# Mutating a nanobody against a bacterial DUF2007 protein

The surface this nanobody covers is built mainly from two helical stretches of its target, a bacterial DUF2007 domain-containing protein. It mixes greasy side chains with charged ones and extends onto the target's C-terminal tail.

The target sequence: MSELVLIKNFPNRAFAEQAQKVLEARQIPSVLKSPDTGIFGTSSVSVASGVDLYVDEENSQKAAELLNALYDGI

The starting nanobody: QVQLVETGGGLVQAGGSLRLSCAASGRSISTYDIAWFRQAPGTEREFVALIKDDGGTLYADSVKGRFVISRDNDKNMAYLQMNSLKSEDTAIYYCGAFRWVRDPYTGRTHLEAYWGQGTQVTVSS

Co-folded model of the target and the binder:
């Protein structure tokens, strides 16, 4: 029984995919949500605002701590 | 406390190679994951490479096949071998160490993380 929780928004898919790989290396599965409507570039909502990264609720605390430390922790 | 110092940065021609070192002090890095990130002016930080405490590695797609991360726990060092350098690799490179630590009083897990000051790598055409 899992519920996906938004952890972080990335400026583009390349950054989001790298974060996803880092989470996977620590055994935290994640899902990227970026509308791929595919209708000749027409988007419903979030395409221009970047790519959202979601994790299962049970992993949300660990994922947030890790990504904040790596991407915001200088 | 862990203190990290990056060295080995500098100016190198495209196609060249450079080896960055991350020297740790204060505590052994044997239980830490080590990561390299980089940041060019006016951009967000970019993941480069990570080596886990068990030796497993992960690379950004932009560097895979060109960069090799390694660690030497006996010397308390980590390294980033950078080959086939491109102008796009120009950035300040940061070494970080992190691990999960359990608080014995609350049982909660906290991320312990440390970063170095960075070393400049400049790749000229």
């Amino acid at each position: 029984m899992s519920e996906l929780v938004l952890i972080k928004n990335f400026p583009n898919r390349a950054f989001a995919e790298q974060a996803q790989k880092v989470l996977e290396a620590r055994q935290i599965p994640s899902v990227l949500k970026s509308p791929d409507t595919g209708i000749f570039g027409t988007s419903s909502v979030s395409v221009a605002s970047g790519v959202d990264l979601y994790v299962d609720e049970e992993n949300s605390q660990k994922a947030a701590e890790l990504l904040n430390a790596l991407y915001d922790g200088i | 406390q862990v203190q990290l110092v990056e060295t080995g940065g500098g100016l190198v021609q495209a196609g060249g190679s450079l080896r960055l070192s991350c020297a740790a002090s204060g505590r052994s890095i044997s239980t830490y994951d080590i990561a390299w990130f980089r940041q060019a002016p006016g951009t967000e930080r970019e993941f480069v490479a990570l080596i886990k405490d068990d030796g497993g590695t992960l690379y950004a797609d932009s560097v895979k096949g060109r960069f090799v991360i390694s660690r030497d726990n006996d010397k308390n060092m980590a390294y980033l071998q950078m080959n086939s350098l491109k102008s796009e690799d120009t950035a300040i490179y940061y070494c970080g160490a992190f691990r999960w630590v359990r608080d014995p009083y609350t049982g909660r897990t906290h991320l312990e993380a440390y970063w170095g000051q960075g070393t400049q790598v400049t790749v000229s055409s």

Numbering runs sequentially along each chain, with no antibody scheme. All structures and effects on binding here are computed, not measured, and reflect how a structure prediction model judges the interface.

At the start, the nanobody's framework residues Phe37, Arg45 and Trp115 gather around the target's Leu70, while its Phe47 covers the target's Gln18 and Val22. Of the binder's variable loops, CDR1 and CDR2 reach the target's Lys21 to Arg26, and CDR3 lies along the later helix from Lys62 onward. Each trial mutates the best nanobody so far, called the parent.

## Trial 1: Leu111 to Tyr

Changing Leu111 to Tyr in CDR3 puts the design far behind in the prediction. The leucine rests against the target's Glu65 and Leu66, and its backbone hydrogen-bonds to Glu65. With tyrosine, the model cannot place the nanobody reliably, perhaps because the large, rigid ring does not fit here.

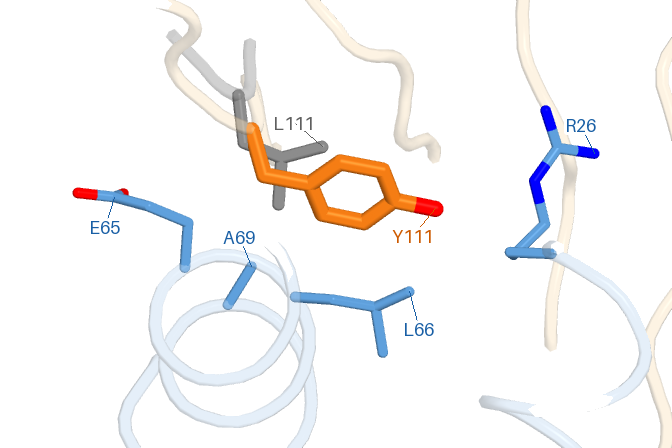
Leu111 to Tyr near the target's Arg26, Glu65, Leu66 and Ala69, with the old side chain gray, the new one orange and target residues blue. Each close-up shows one of several predicted models, with close polar atoms joined by dashes; the discussion ignores those that don't recur across predictions.

## Trial 2: Leu111 to Asn

With Leu111 to Asn, the variant comes out far behind, and its docking is uncertain. Asparagine is roughly leucine's size but polar. That suggests the position needs a greasy surface to set against the target's Leu66.

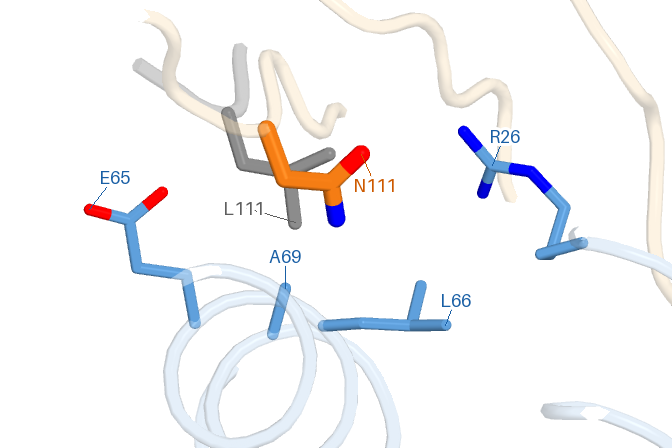
Leu111 to Asn beside the target's Arg26, Glu65, Leu66 and Ala69.

## Trial 3: Leu111 to Arg

Leu111 to Arg also trails the parent by a wide margin. Arginine could in principle pair with the target's Glu65, but no dependable complex emerges. A possible charge pair seems a poor exchange for leucine's nonpolar contact.

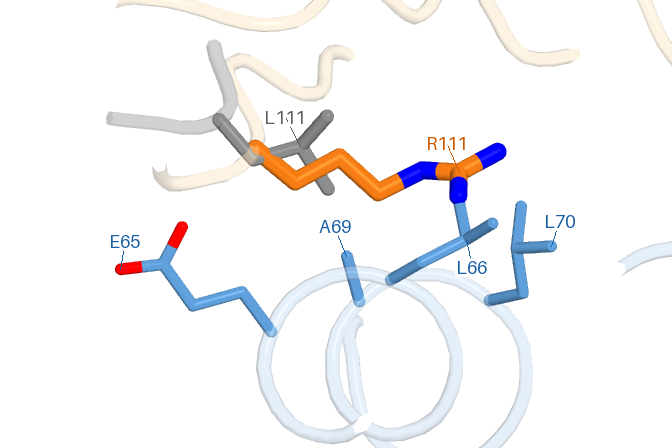
Leu111 to Arg, laid onto the parent's pose, with the target's Glu65, Leu66, Ala69 and Leu70.

## Trial 4: Leu111 to Ile

Leu111 to Ile comes out level in the prediction. Isoleucine keeps the backbone hydrogen bond and the contacts with the target's Glu65 and Leu66, and also reaches Ala69. The binder's Trp100 now touches Leu66 too. Similar size and greasiness probably explain the tolerance, but without a gain the parent keeps leucine.

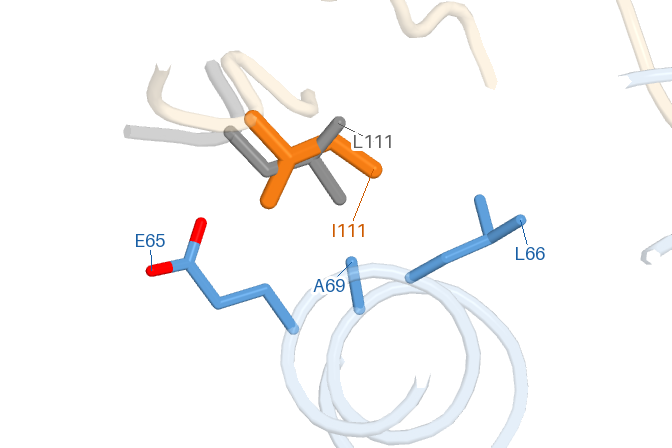
Leu111 to Ile against the target's Glu65, Leu66 and Ala69.

## Trial 5: Leu50 to Val and Asp53 to Ser

Two CDR2 mutations, Leu50 to Val and Asp53 to Ser, together come out far behind. In the parent, Leu50 only grazes the target's Val22, and Asp53 only brushes its Arg26. The variant, with shorter reach and one less negative charge, has no trustworthy placement. Such light contacts do not readily explain the drop, and neither mutation can be singled out.

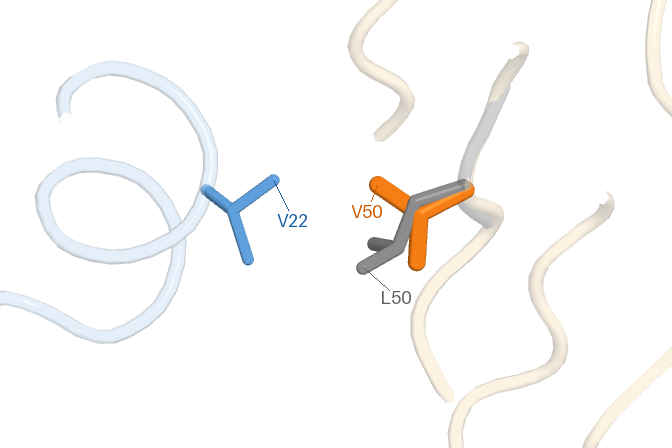
Leu50 to Val, laid onto the parent's pose, near the target's Val22.

## Trial 6: Leu111 to Gln

The prediction puts Leu111 to Gln far behind, again without a settled binding position. Glutamine is longer and more flexible than asparagine but fares no better. Its polar amide is probably just as unsuited to covering the target's Leu66.

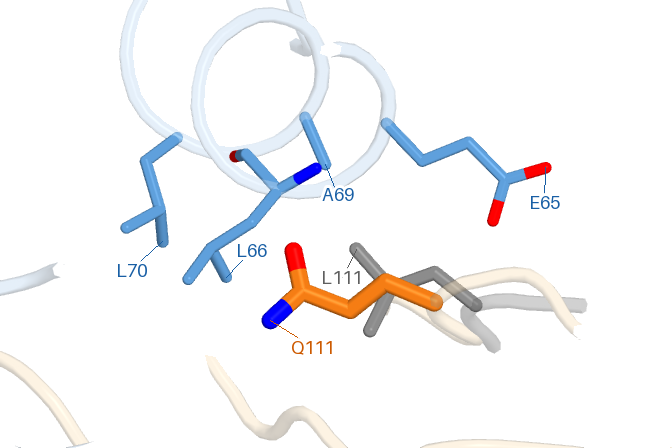
Leu111 to Gln, laid onto the parent's pose, with the target's Glu65, Leu66, Ala69 and Leu70.

## Trial 7: Trp100 to Tyr

Trp100 to Tyr, in CDR3, comes out ahead and becomes the parent. Tryptophan lies against the target's Lys62 and Glu65. Tyrosine keeps the Lys62 contact, trades Glu65 for Arg26, and hydrogen-bonds to the Lys62 backbone. The binder's Lys52 also no longer sits close to the like-charged Arg26. A slimmer ring with a hydroxyl tip plausibly suits this polar spot between the helices.

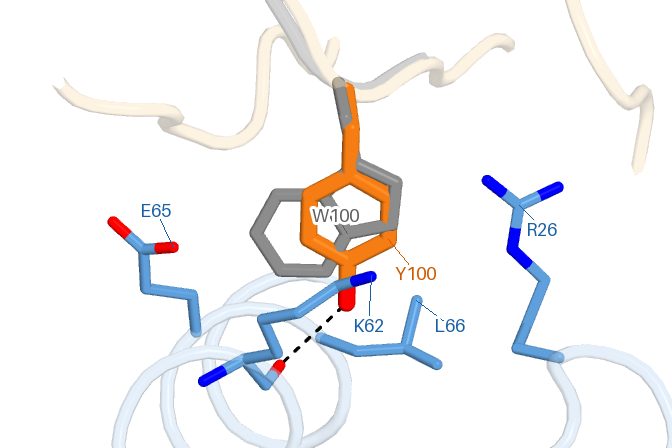
Trp100 to Tyr among the target's Arg26, Lys62, Glu65 and Leu66.

## Trial 8: Lys52 to Arg and Tyr100 to Lys

Combining Lys52 to Arg in CDR2 with Tyr100 to Lys in CDR3 leaves the design far behind. The parent's Lys52 hydrogen-bonds to the backbone of the target's Ala25, and its Tyr100 sits between the target's Arg26 and Lys62. The variant's arrangement is unresolved. Adding positive charge between those two positive residues is a plausible cause, though the mutations are not tested separately.

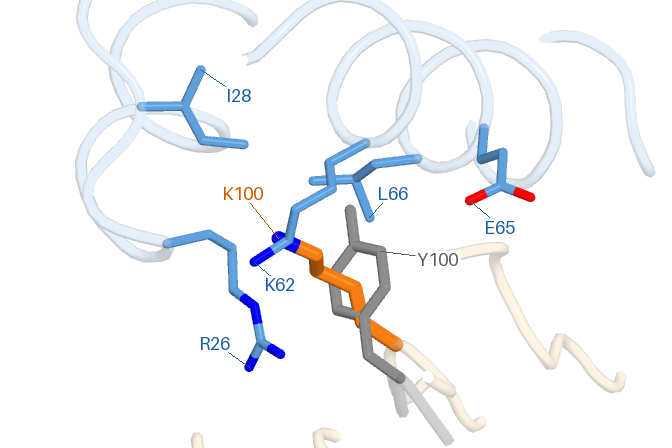
Tyr100 to Lys, laid onto the parent's pose, with the target's Arg26, Ile28, Lys62, Glu65 and Leu66.

## Trial 9: Phe98 to Gly

Phe98 to Gly falls far behind in the prediction. This CDR3 ring covers the target's Leu66 and Leu70, and without it the model finds no convincing fit. Glycine likely leaves a hole over the greasy patch and may loosen the loop.

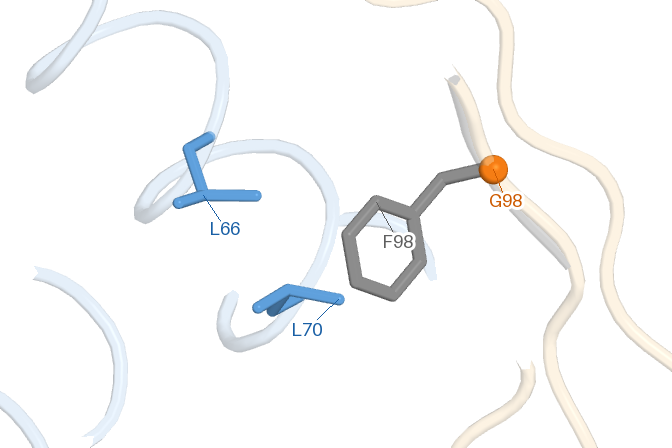
Phe98 to Gly, laid onto the parent's pose, by the target's Leu66 and Leu70.

## Trial 10: Asp33 to Asn

In CDR1, Asp33 to Asn comes out far behind. Aspartate forms a salt bridge with the target's Arg26. Asparagine has nearly the same shape but no charge, and the modelled docking becomes unreliable, which points to the charge as the important feature.

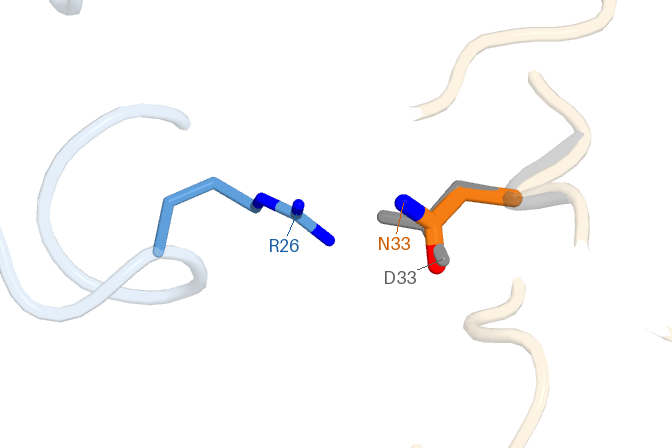
Asp33 to Asn, laid onto the parent's pose, next to the target's Arg26.

## Trial 11: Tyr59 to Phe

Tyr59 to Phe, in CDR2, ties with the parent and is not kept. Tyrosine only skims the target's Lys21, and phenylalanine skims Lys21 and Gln18. Elsewhere, the binder's Trp115 picks up the target's Gly73. The hydroxyl seems dispensable at this fringe position.

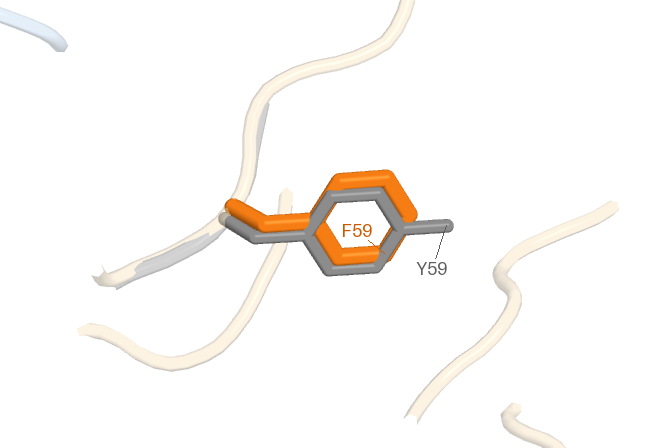
Tyr59 to Phe, with no target residue close enough to be drawn.

## Trial 12: Lys52 to Leu

Lys52 to Leu comes out about even, so the parent stays. Nonpolar contact with the target's Ala25 replaces the hydrogen bond to its backbone. The binder's Asp53 gains a salt bridge to Arg26, and its Leu111 regains the backbone bond to Glu65. Meanwhile, its Ala60 and Tyr100 lose touch with the target's Gln18 and Arg26, respectively. These shifts may roughly cancel.

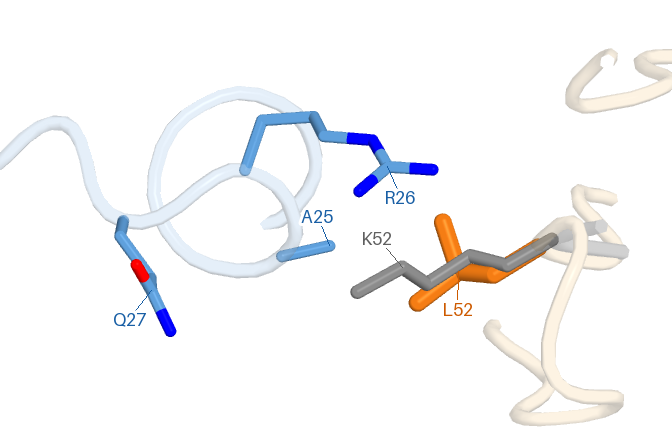
Lys52 to Leu near the target's Ala25, Arg26 and Gln27.

## Trial 13: Phe98 to Tyr

Phe98 to Tyr moves ahead in the prediction and is carried forward. The ring still covers the target's Leu66 and Leu70, while the binder's Leu50 settles against the target's Val22 and its Trp115 against Gly73. No hydrogen bond from the new hydroxyl to the target appears, so the benefit may come from a subtly better seating of the nanobody.

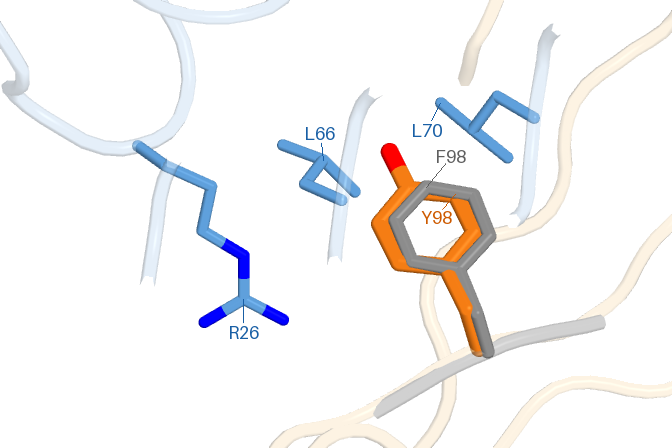
Phe98 to Tyr with the target's Arg26, Leu66 and Leu70.

## Trial 14: Tyr98 to Trp

Going from Tyr98 to Trp sets the design behind the new parent. Tryptophan meets the same two target leucines, but the binder's Leu50 loses Val22 and its Tyr100 loses Arg26. That target arginine gains a salt bridge with the binder's Asp53 but also has the like-charged Lys52 close by. The larger ring system probably nudges its neighbors out of place.

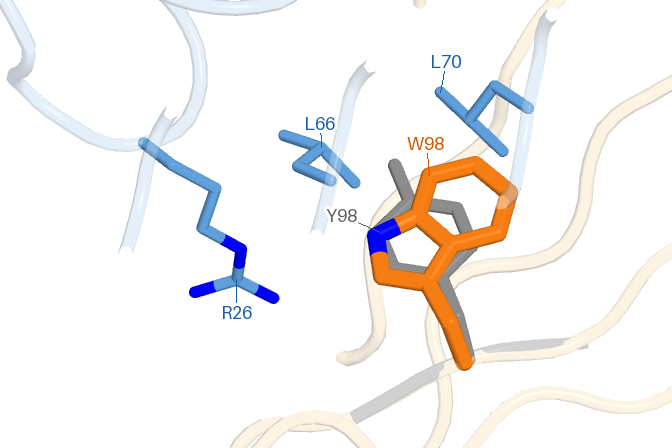
Tyr98 to Trp with the target's Arg26, Leu66 and Leu70.

## Trial 15: Lys52 to Ser and Leu111 to Ile

Lys52 to Ser with Leu111 to Ile comes out far behind. Lysine touches the target's Ala25 and bonds to its backbone, whereas serine makes no lasting contact, perhaps being too short. Isoleucine adds the target's Ala69 to Glu65 and Leu66. The binder's Thr109 gains the target's Lys62, while its Leu50 loses Val22. This trial alone cannot divide the loss between the mutations.

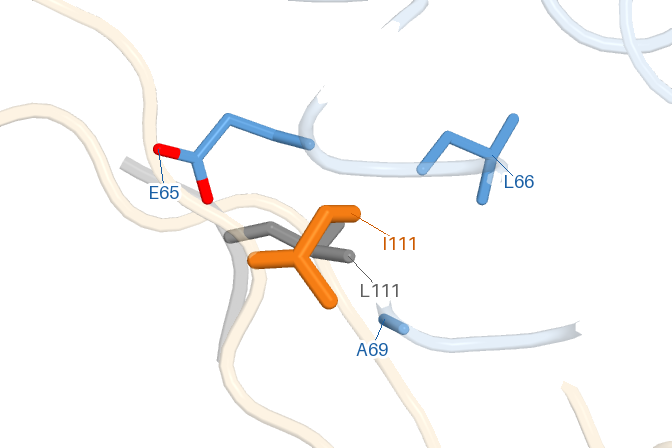
Leu111 to Ile in the double mutant, beside the target's Glu65, Leu66 and Ala69.

## Trial 16: Leu111 to Ile

On its own, Leu111 to Ile comes out behind this parent, though it was neutral in the starting design. It again adds the target's Ala69, and the binder's Arg108 reaches the target's Gln61, but Lys52 no longer lies snugly against Ala25. Isoleucine's branching near the backbone may suit a loop carrying Tyr98 and Tyr100 less well. The drop is smaller than in the double mutant, suggesting that Ser52 adds a cost there.

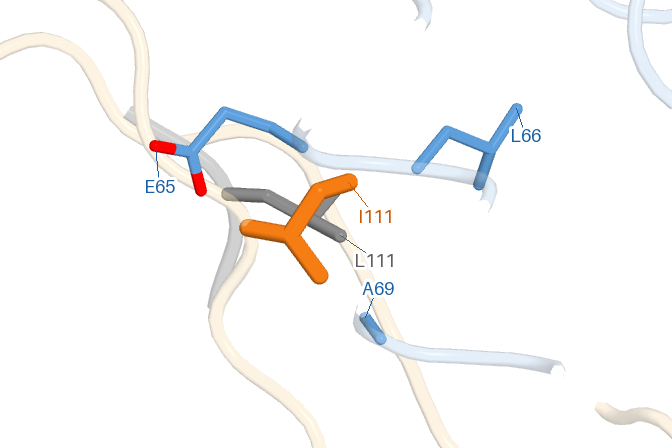
Leu111 to Ile alone, beside the target's Glu65, Leu66 and Ala69.

## Trial 17: Lys52 to Gln

The prediction has Lys52 to Gln level with the parent, which is retained. Glutamine preserves the hydrogen bond to the backbone of the target's Ala25, though not the close packing. Reach appears to matter more here than positive charge.

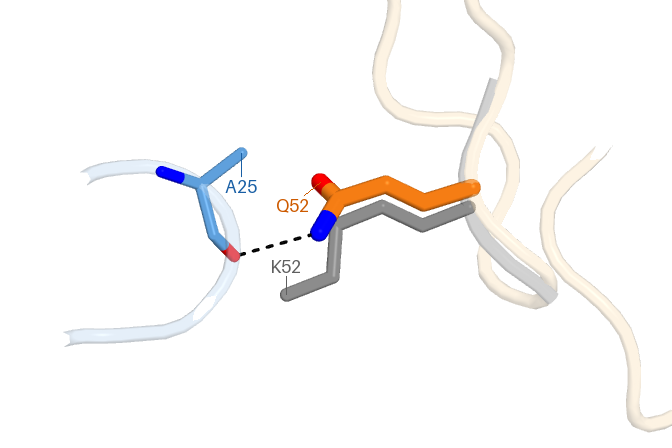
Lys52 to Gln next to the target's Ala25.

## Trial 18: Lys52 to Leu and Leu58 to Lys

Pairing Lys52 to Leu with Leu58 to Lys in CDR2 brings the design out ahead, and both are kept. Leu52 rests on the target's Ala25 without the hydrogen bond. Position 58 leaves the target's Lys21 and Val22 for Glu24 and Ala25, forming a salt bridge with Glu24. The binder's Asp53 pairs with the target's Arg26, although Tyr100 loses that contact and the binder's Asp61 nears the like-charged Glu17.

Leu52 alone was neutral in an earlier parent, so the Lys58 salt bridge is an appealing explanation. However, Lys58 is never tested alone, and the gain belongs to the pair.

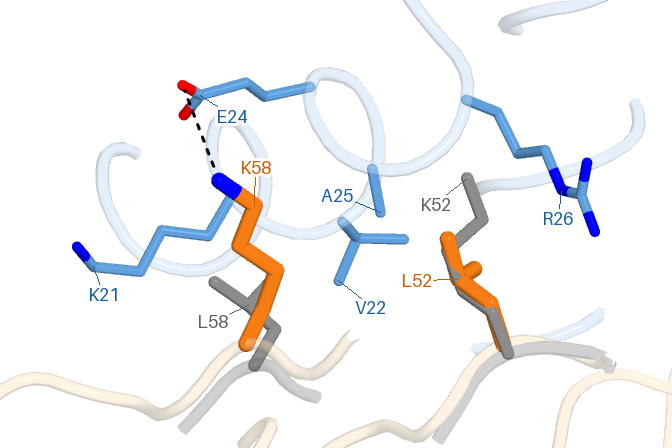
Leu58 to Lys and Lys52 to Leu along the target's Lys21, Val22, Glu24, Ala25 and Arg26.

## The resulting nanobody

The best design carries Trp100 to Tyr, Phe98 to Tyr, Lys52 to Leu and Leu58 to Lys. It comes out far ahead of the start in the prediction, with a confidently modelled interface.

Its sequence: QVQLVETGGGLVQAGGSLRLSCAASGRSISTYDIAWFRQAPGTEREFVALILDDGGTKYADSVKGRFVISRDNDKNMAYLQMNSLKSEDTAIYYCGAYRYVRDPYTGRTHLEAYWGQGTQVTVSS

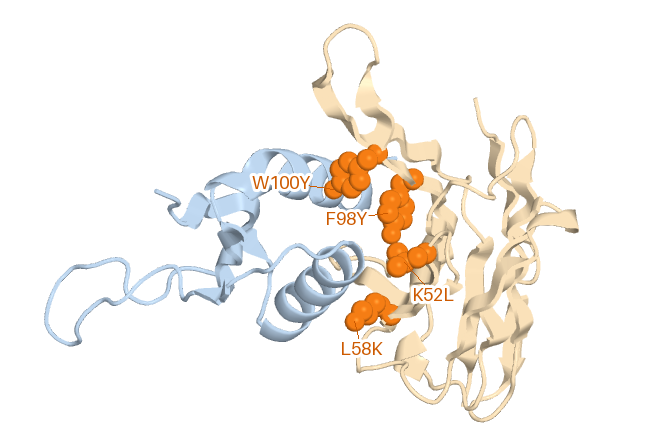
The whole final complex, with the target pale blue, the binder pale orange and side chains that differ from the start as orange spheres.

## What this target wants from a binder

The predictions favor close, well-sized cover for the target's Leu66 and Leu70. At binder position 98, tyrosine leads phenylalanine, and leucine is the best residue tried at 111. Tyrosine at 100 suits the polar edge by the target's Lys62. The framework's Phe37, Arg45, Phe47 and Trp115 provide modelled contacts throughout, though none is tested by mutation.

On the other helix, the predictions favor complementary charges. The binder's Asp33 appears essential opposite the target's Arg26, with Asp53 joining it in the final model. Lys58 faces the target's Glu24 and is favored in combination with Leu52. Position 52 accepts lysine, glutamine or leucine, all long enough to reach the target's Ala25.

The computed results argue against neutralizing Asp33, putting glycine or tryptophan at 98, or placing polar, charged or bulky aromatic residues at 111. Even isoleucine there costs something once both tyrosines are present. Serine at 52 and lysine at 100 also look risky, though each is seen only alongside another mutation.